The target was a bacterial TfoX C-terminal domain-containing protein.

Target sequence: MELTDLPNIGPKLAENLCRVGVTTPEQLRELGAQESFLRIRAQVDPTACFHQLTALAGAEDGIPKKALSQEKKAALRTFFDSL

Starting nanobody, numbered sequentially along the chain: QVQLQESGGGLVQPGGSLRLSCAASGLTSSRNLMSWYRQAPGKERELVATTFSVIGYIQYADSVKGRFTISRDNAKNTVSLQMNSLKPEDTAVYYCNLLELSRGSAESYWGQGTQVTVSS

The predicted pose of the binder on its target:
Amino acid sequence: MELTDLPNIGPKLAENLCRVGVTTPEQLRELGAQESFLRIRAQVDPTACFHQLTALAGAEDGIPKKALSQEKKAALRTFFDSL
Amino acid sequence: QVQLQESGGGLVQPGGSLRLSCAASGLTSSRNLMSWYRQAPGKERELVATTFSVIGYIQYADSVKGRFTISRDNAKNTVSLQMNSLKPEDTAVYYCNLLELSRGSAESYWGQGTQVTVSS
Repeated sequence: MELTDLPNIGPKLAENLCRVGVTTPEQLRELGAQESFLRIRAQVDPTACFHQLTALAGAEDGIPKKALSQEKKAALRTFFDSL
Repeated sequence: QVQLQESGGGLVQPGGSLRLSCAASGLTSSRNLMSWYRQAPGKERELVATTFSVIGYIQYADSVKGRFTISRDNAKNTVSLQMNSLKPEDTAVYYCNLLELSRGSAESYWGQGTQVTVSS
């Protein structure tokens, strides 16, 4: 199973994940969306936005990012605003 | 219960230096962001610097880049902020913040603050 088989993960996000050592869906779920996002922002793209964070969170849970609960979106917002 | 204790504030002349420290206790997760915020009278609280416990993620506000250095000791759960070349506009109450991370959740904790005053 490839990263691009996950919801919300297109070729560019998959490339960025690979650059930070996250090459499989299993690795993404183990590391988690928040830490994967931090690695991308620190090592690949310092302009990575909140929408990319929600894309990763949805992919971790196997759902479209629009389907994230309001509780999860609020927690992601709190995390993002601390960066 | 997570608790944060800041120290190291004080009065200093322009061009001087101070080192702030923040010690965290009661953590239940090794994954956290530790940050320094500041708030001057009549202004909104602003992020100064942040660092993550797991990787070498560090971020600074543009206004302090090159003058301030954040560092952390994960064994002691302590973060420090070395503030050099201080200016009057750096005068504020400085707060330590810890964001404790778990899957799908983030819990925020604040210290009581330490005053930094830069004045001739």

All structures and binding outcomes described here were predicted by computation, and none was measured.

The first trial, S105→L in the binder's CDR3, ranked far better than the starting design, which could not be placed reliably on the target. The leucine lay against target E71 and K72, and its backbone formed a hydrogen bond to target Q34. Glutamate and lysine have hydrocarbon stems beneath their charged tips, and these probably offered leucine a surface that serine was too small to cover. This variant became the template, the design on which further edits were made.

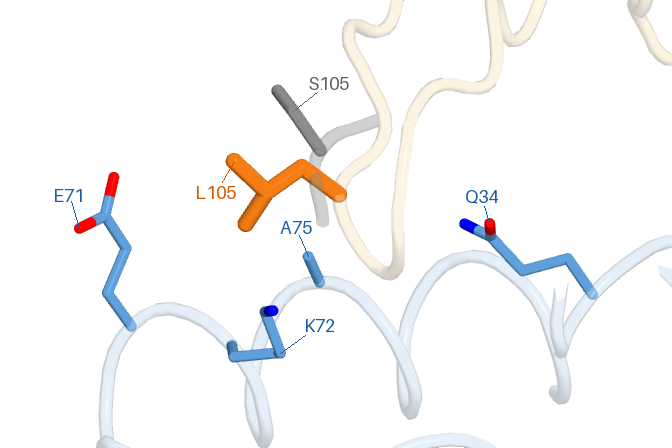
S105→L is shown with target Q34, E71, K72 and A75, with the old side chain in gray, the new one in orange and target residues in blue. Only one of the repeated predictions is pictured each time, with dashes for its possible hydrogen bonds; the description keeps to bonds found in a majority of the models.

With F52→Y in CDR2, predicted binding was again much stronger. The ring still rested on target E35 and L38, while the added hydroxyl made a hydrogen bond to E35. Elsewhere, binder R31 gained a hydrogen bond to the backbone of target L31, and binder R103 a salt bridge to target E60. Tyrosine apparently satisfied a nearby carboxylate at no cost in packing, and it joined L105 in the template.

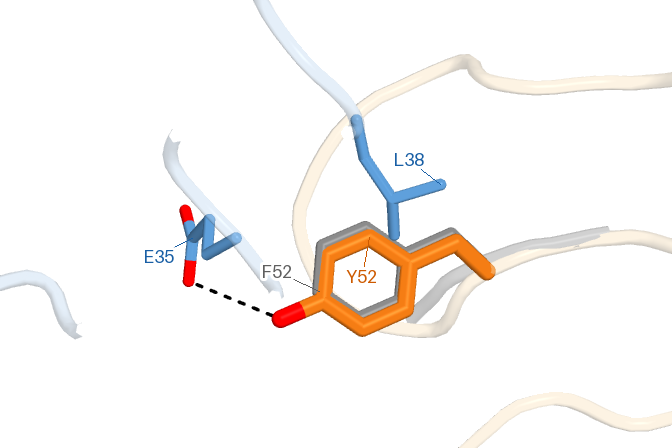
F52→Y is shown beside target E35 and L38.

The paired edits R31→T/A106→T, in CDR1 and CDR3, ranked far worse than the template. R31 had bonded to the backbone of target L31 and formed a salt bridge with target E35, which the short threonine only grazed. T106 gained a hydrogen bond to target Q34 and packing against target A75, but binder G104 and L105 lost their backbone bonds to Q34, and L105 left target E71. Either edit could have been responsible, and neither was kept.

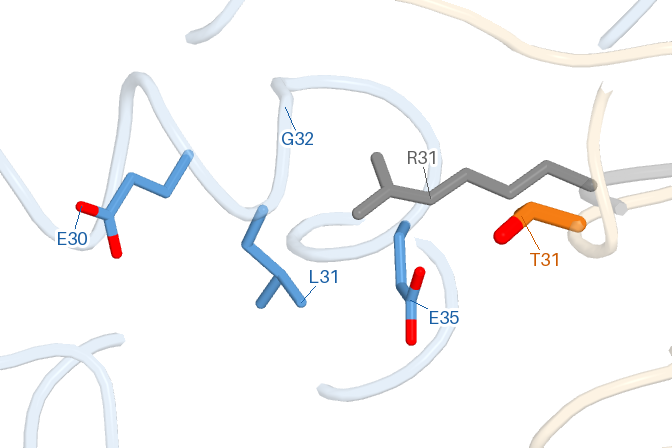
R31→T is shown with target E30, L31, G32 and E35.

Restoring the original CDR3 residue with L105→S gave a poorer predicted binder. Serine kept the backbone hydrogen bond to target Q34 but gave up the packing against target E71, K72 and A75. Binder G104 also lost its bond to Q34, which suggested that the leucine side chain helped hold the neighboring backbone in place.

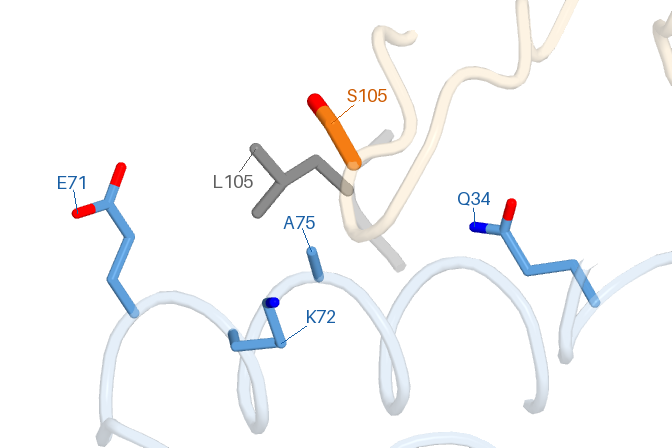
L105→S appears among target Q34, E71, K72 and A75.

In CDR2, Y57→H was predicted to weaken binding greatly. The tyrosine had nestled against target L38, R41, A42 and L83 and formed a hydrogen bond to R41, whereas the histidine variant had no dependable placement. A smaller, more polar ring may have covered this largely nonpolar patch too poorly.

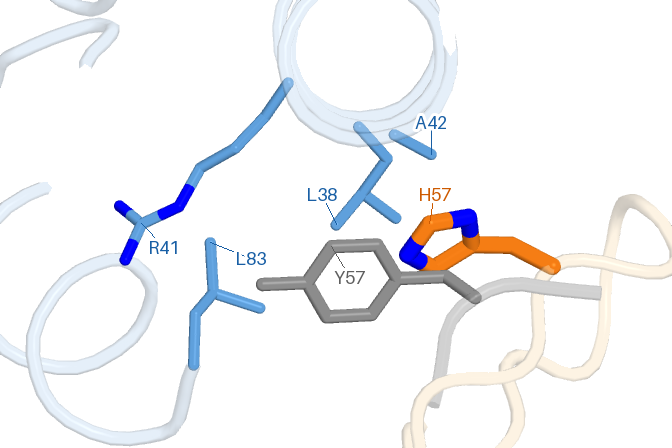
Y57→H is shown with target L38, R41, A42 and L83.

The single edit R31→H in CDR1 ranked worse. Histidine made only faint contact with target E35, and both the salt bridge and the bond to the backbone of target L31 disappeared. Being shorter than arginine and mostly uncharged at neutral pH, it probably lacked both the reach and the charge to replace it.

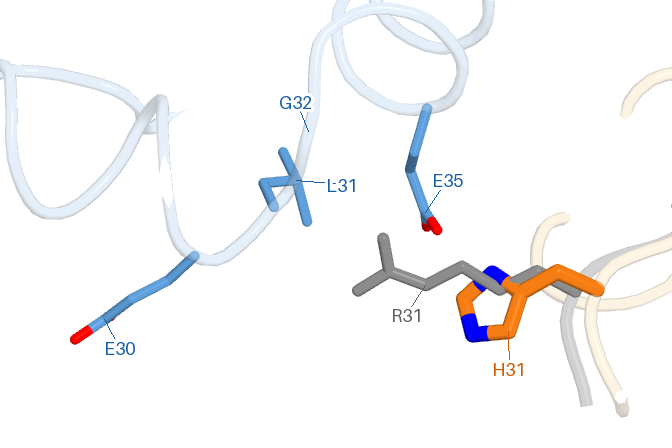
R31→H appears near target L31 and E35.

G104→A, in CDR3, was predicted to be very harmful. The glycine's backbone hydrogen bond to target Q34 gave way to a glancing contact with target A75. Binder L105 also lost its bond to Q34, and binder framework residue L47 came away from target S82. Glycine can adopt backbone angles that other residues disfavor, so even a methyl group may have reshaped the loop and shifted the binder.

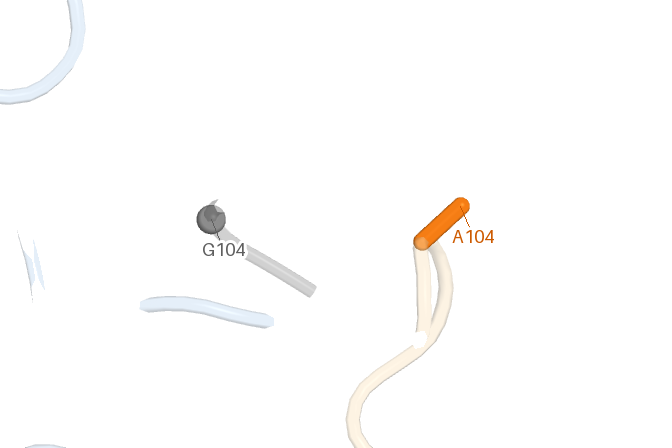
G104→A is shown with the old binder laid onto the new pose and no target residue near enough to draw.

The CDR2 edit Y57→N produced a far poorer predicted binder. No reliable complex emerged, so the new contacts could not be read. Asparagine can form hydrogen bonds, but it presumably could not replace the broad ring that had spanned target L38, R41, A42 and L83.

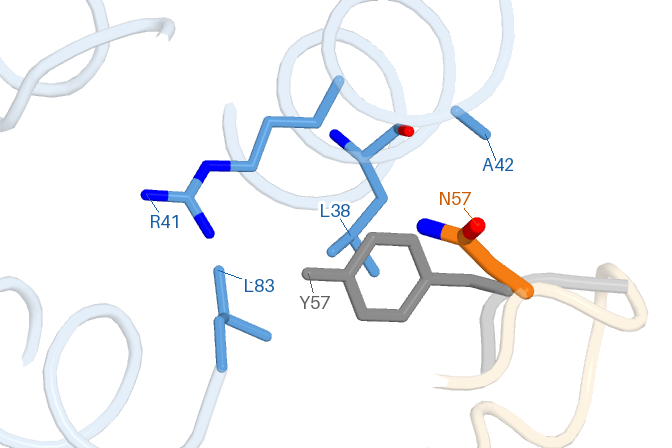
Y57→N is laid onto the earlier design's pose, beside target L38, R41, A42 and L83.

L105→V in CDR3 ranked far worse. Valine merely brushed target Q34, without leucine's packing on target E71, K72 and A75. The backbone bonds from binder positions 104 and 105 to Q34 were lost, as was the contact of binder L47 with target S82. Serine had cost less here, so hydrophobicity alone could not explain the preference. Valine branches close to the backbone and may have distorted the loop.

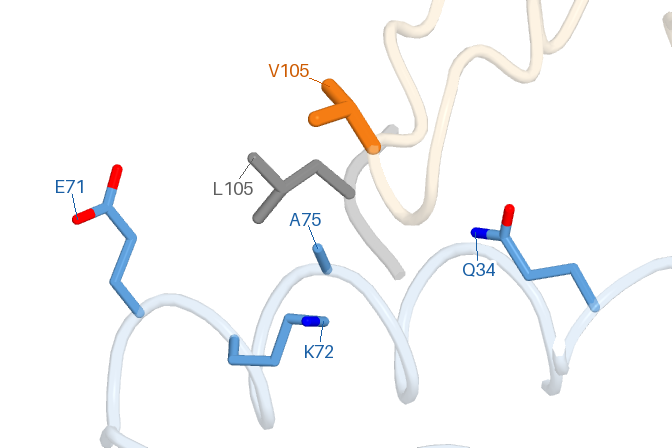
L105→V is shown with target Q34, E71, K72 and A75.

Predicted binding was weaker with R31→K/S35→N, both in CDR1. Lysine preserved arginine's bond to the backbone of target L31 and its salt bridge to target E35, while binder N35, like the serine before it, scarcely reached target S82. The contacts therefore did not explain the decline, nor could it be assigned to one edit.

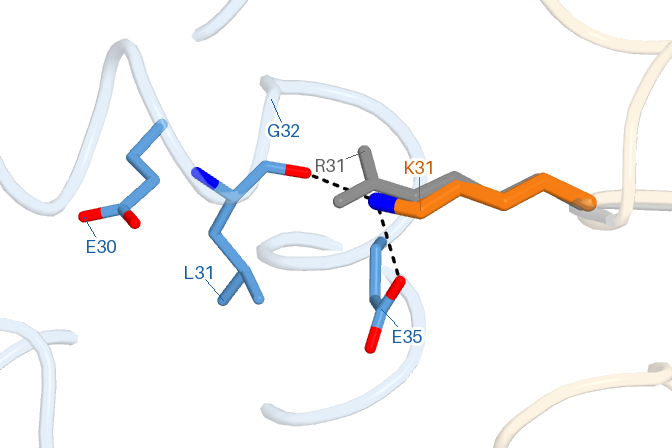
R31→K appears beside target E30, L31, G32 and E35.

Y57→W in CDR2 was predicted to be strongly harmful. As with histidine and asparagine, the binder could no longer be positioned with confidence. Aromatic character was evidently not enough, and the bulkier indole may not have fitted where tyrosine had met target L38, R41, A42 and L83.

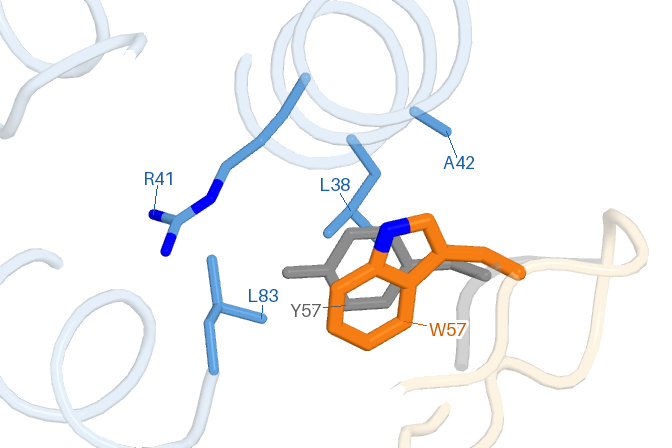
Y57→W is shown among target L38, R41, A42 and L83.

With G104→S in CDR3, predicted binding was much weaker. Serine only skimmed target K72 and A75, and the backbones of binder positions 104 and 105 again let go of target Q34. The resemblance to the alanine result supported the idea that this part of the loop needed glycine's conformational freedom.

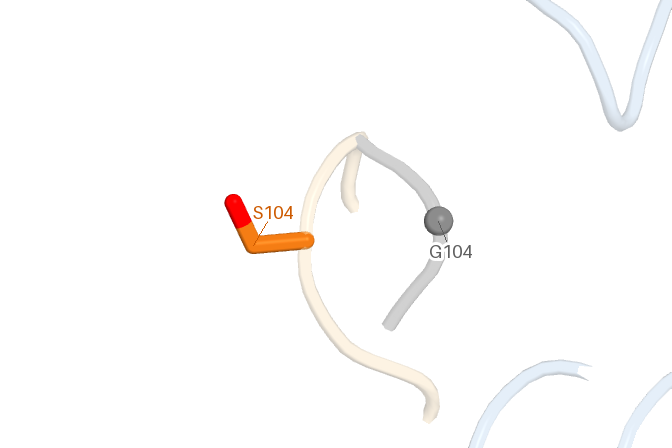
G104→S is shown with the old binder superimposed on the new pose and no target residue within drawing range.

Y57→E in CDR2 ranked far below the template. Glutamate could in principle have paired with target R41, the tyrosine's hydrogen-bond partner, but no trustworthy pose was found. A charged side chain without a ring was probably a poor match for the surrounding target L38, A42 and L83.

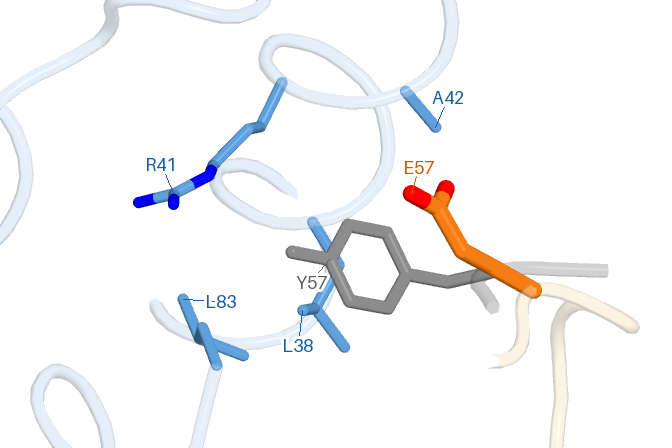
Y57→E appears with target L38, R41, A42 and L83.

The charge reversal R103→E in CDR3 was predicted to weaken binding sharply. Arginine had formed a salt bridge with target E60 and a backbone hydrogen bond to target K72, whereas glutamate retained only a marginal contact with K72. Repulsion from E60 may have displaced this stretch of the loop.

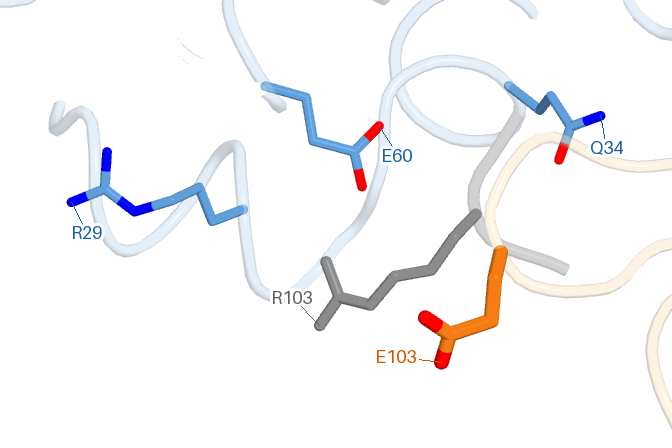
R103→E is shown with target R29, Q34 and E60.

S102→Y/R103→Q, also in CDR3, was predicted to be harmless, ranking about level with the template, which stayed unchanged. Binder position 102 hardly engaged target Q34 as either serine or tyrosine. Q103 lost the salt bridge to target E60 but kept the backbone bond to target K72. Unless Y102 compensated, the salt bridge was dispensable, and the earlier harm from glutamate more likely reflected its negative charge or the lost backbone bond.

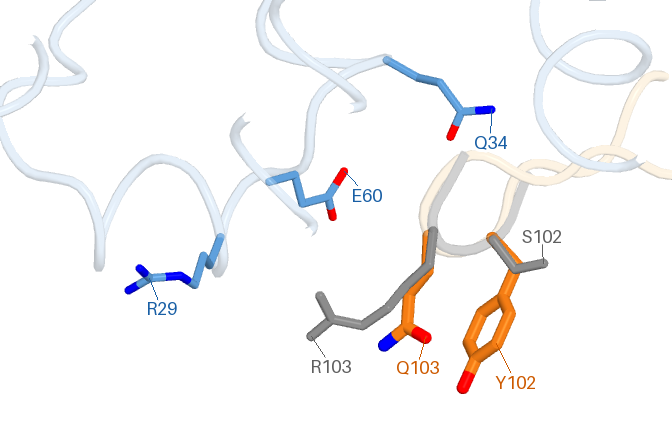
S102→Y/R103→Q appears near target R29, Q34 and E60.

Y57→R/G104→K, in CDR2 and CDR3, ranked far worse. The tyrosine had covered target L38, R41, A42 and L83, and the glycine had bonded to target Q34, but the variant had no credible placement. The damage could not be divided between the edits, since both positions had already proved sensitive on their own.

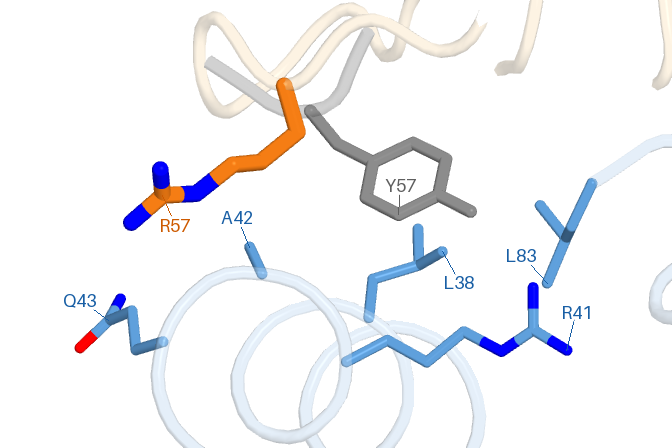
Y57→R is laid onto the earlier design's pose, beside target L38, R41, A42, Q43 and L83.

L101→Y in CDR3 made a poorer predicted binder. Tyrosine kept leucine's packing against target Q34 and F79 and added a hydrogen bond to target E35, but binder R31 lost its salt bridge to that same glutamate. The new hydroxyl seemed to compete for a group that already had good partners.

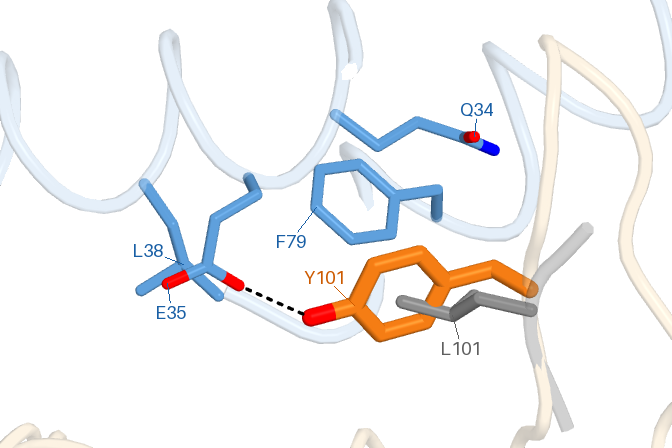
L101→Y is shown with target Q34, E35, L38 and F79.

A106→V/S108→Q in CDR3 was predicted to strengthen binding, and both edits entered the template. Alanine had hardly reached target A75, whereas valine sat against target A75 and T78. Q108 lightly met T78, where serine had made no lasting contact. The added nonpolar packing was a plausible cause, although neither edit was tested alone.

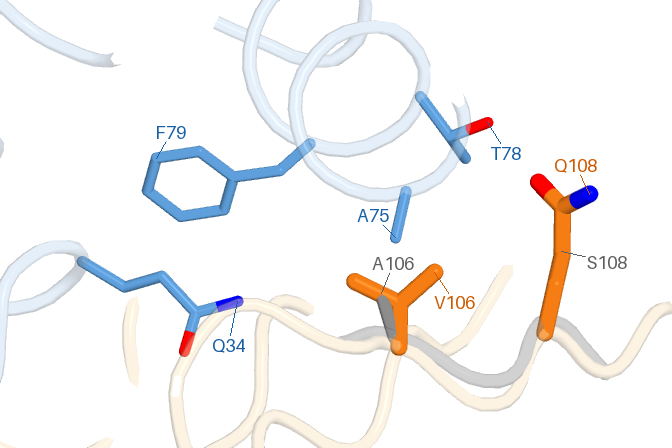
A106→V/S108→Q appears with target Q34, A75, T78 and F79.

The best design overall carried F52→Y/S105→L/A106→V/S108→Q. It ranked far better than the start, and its interface was predicted with confidence.

Final sequence: QVQLQESGGGLVQPGGSLRLSCAASGLTSSRNLMSWYRQAPGKERELVATTYSVIGYIQYADSVKGRFTISRDNAKNTVSLQMNSLKPEDTAVYYCNLLELSRGLVEQYWGQGTQVTVSS

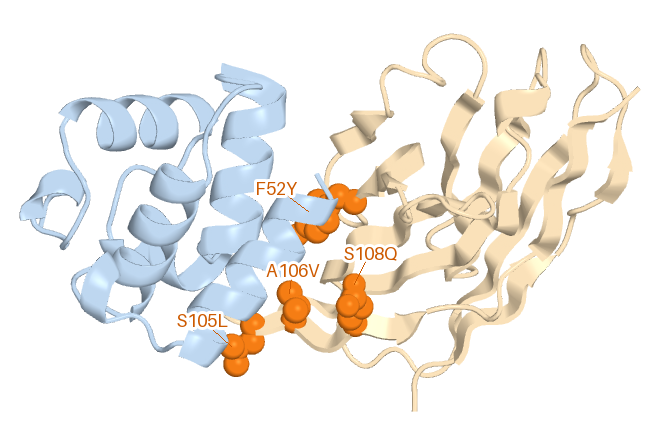
The whole final complex is shown with the target in pale blue, the binder in pale orange and the side chains that differ from the start as orange spheres.

Against this target, the predictions favored two tyrosines in the binder's CDR2. Y52 combined ring packing with a hydrogen bond to target E35, and Y57 covered target L38, R41, A42 and L83, where smaller, larger and charged replacements all ranked far worse. In CDR1, they favored the long, positive R31, which reached both target E35 and the backbone of target L31.

In CDR3, they favored glycine at 104 and leucine at 105, with both backbones bonded to target Q34 and the leucine resting on target E71 and K72. Leucine suited binder position 101 beside target F79, and valine at 106, tested only together with Q108, added packing on target A75 and T78. They counted against a side chain at 104, a shorter one at 105, a negative charge at 103, and new hydrogen bonds gained at the expense of existing ones to target Q34 or of the salt bridge to target E35.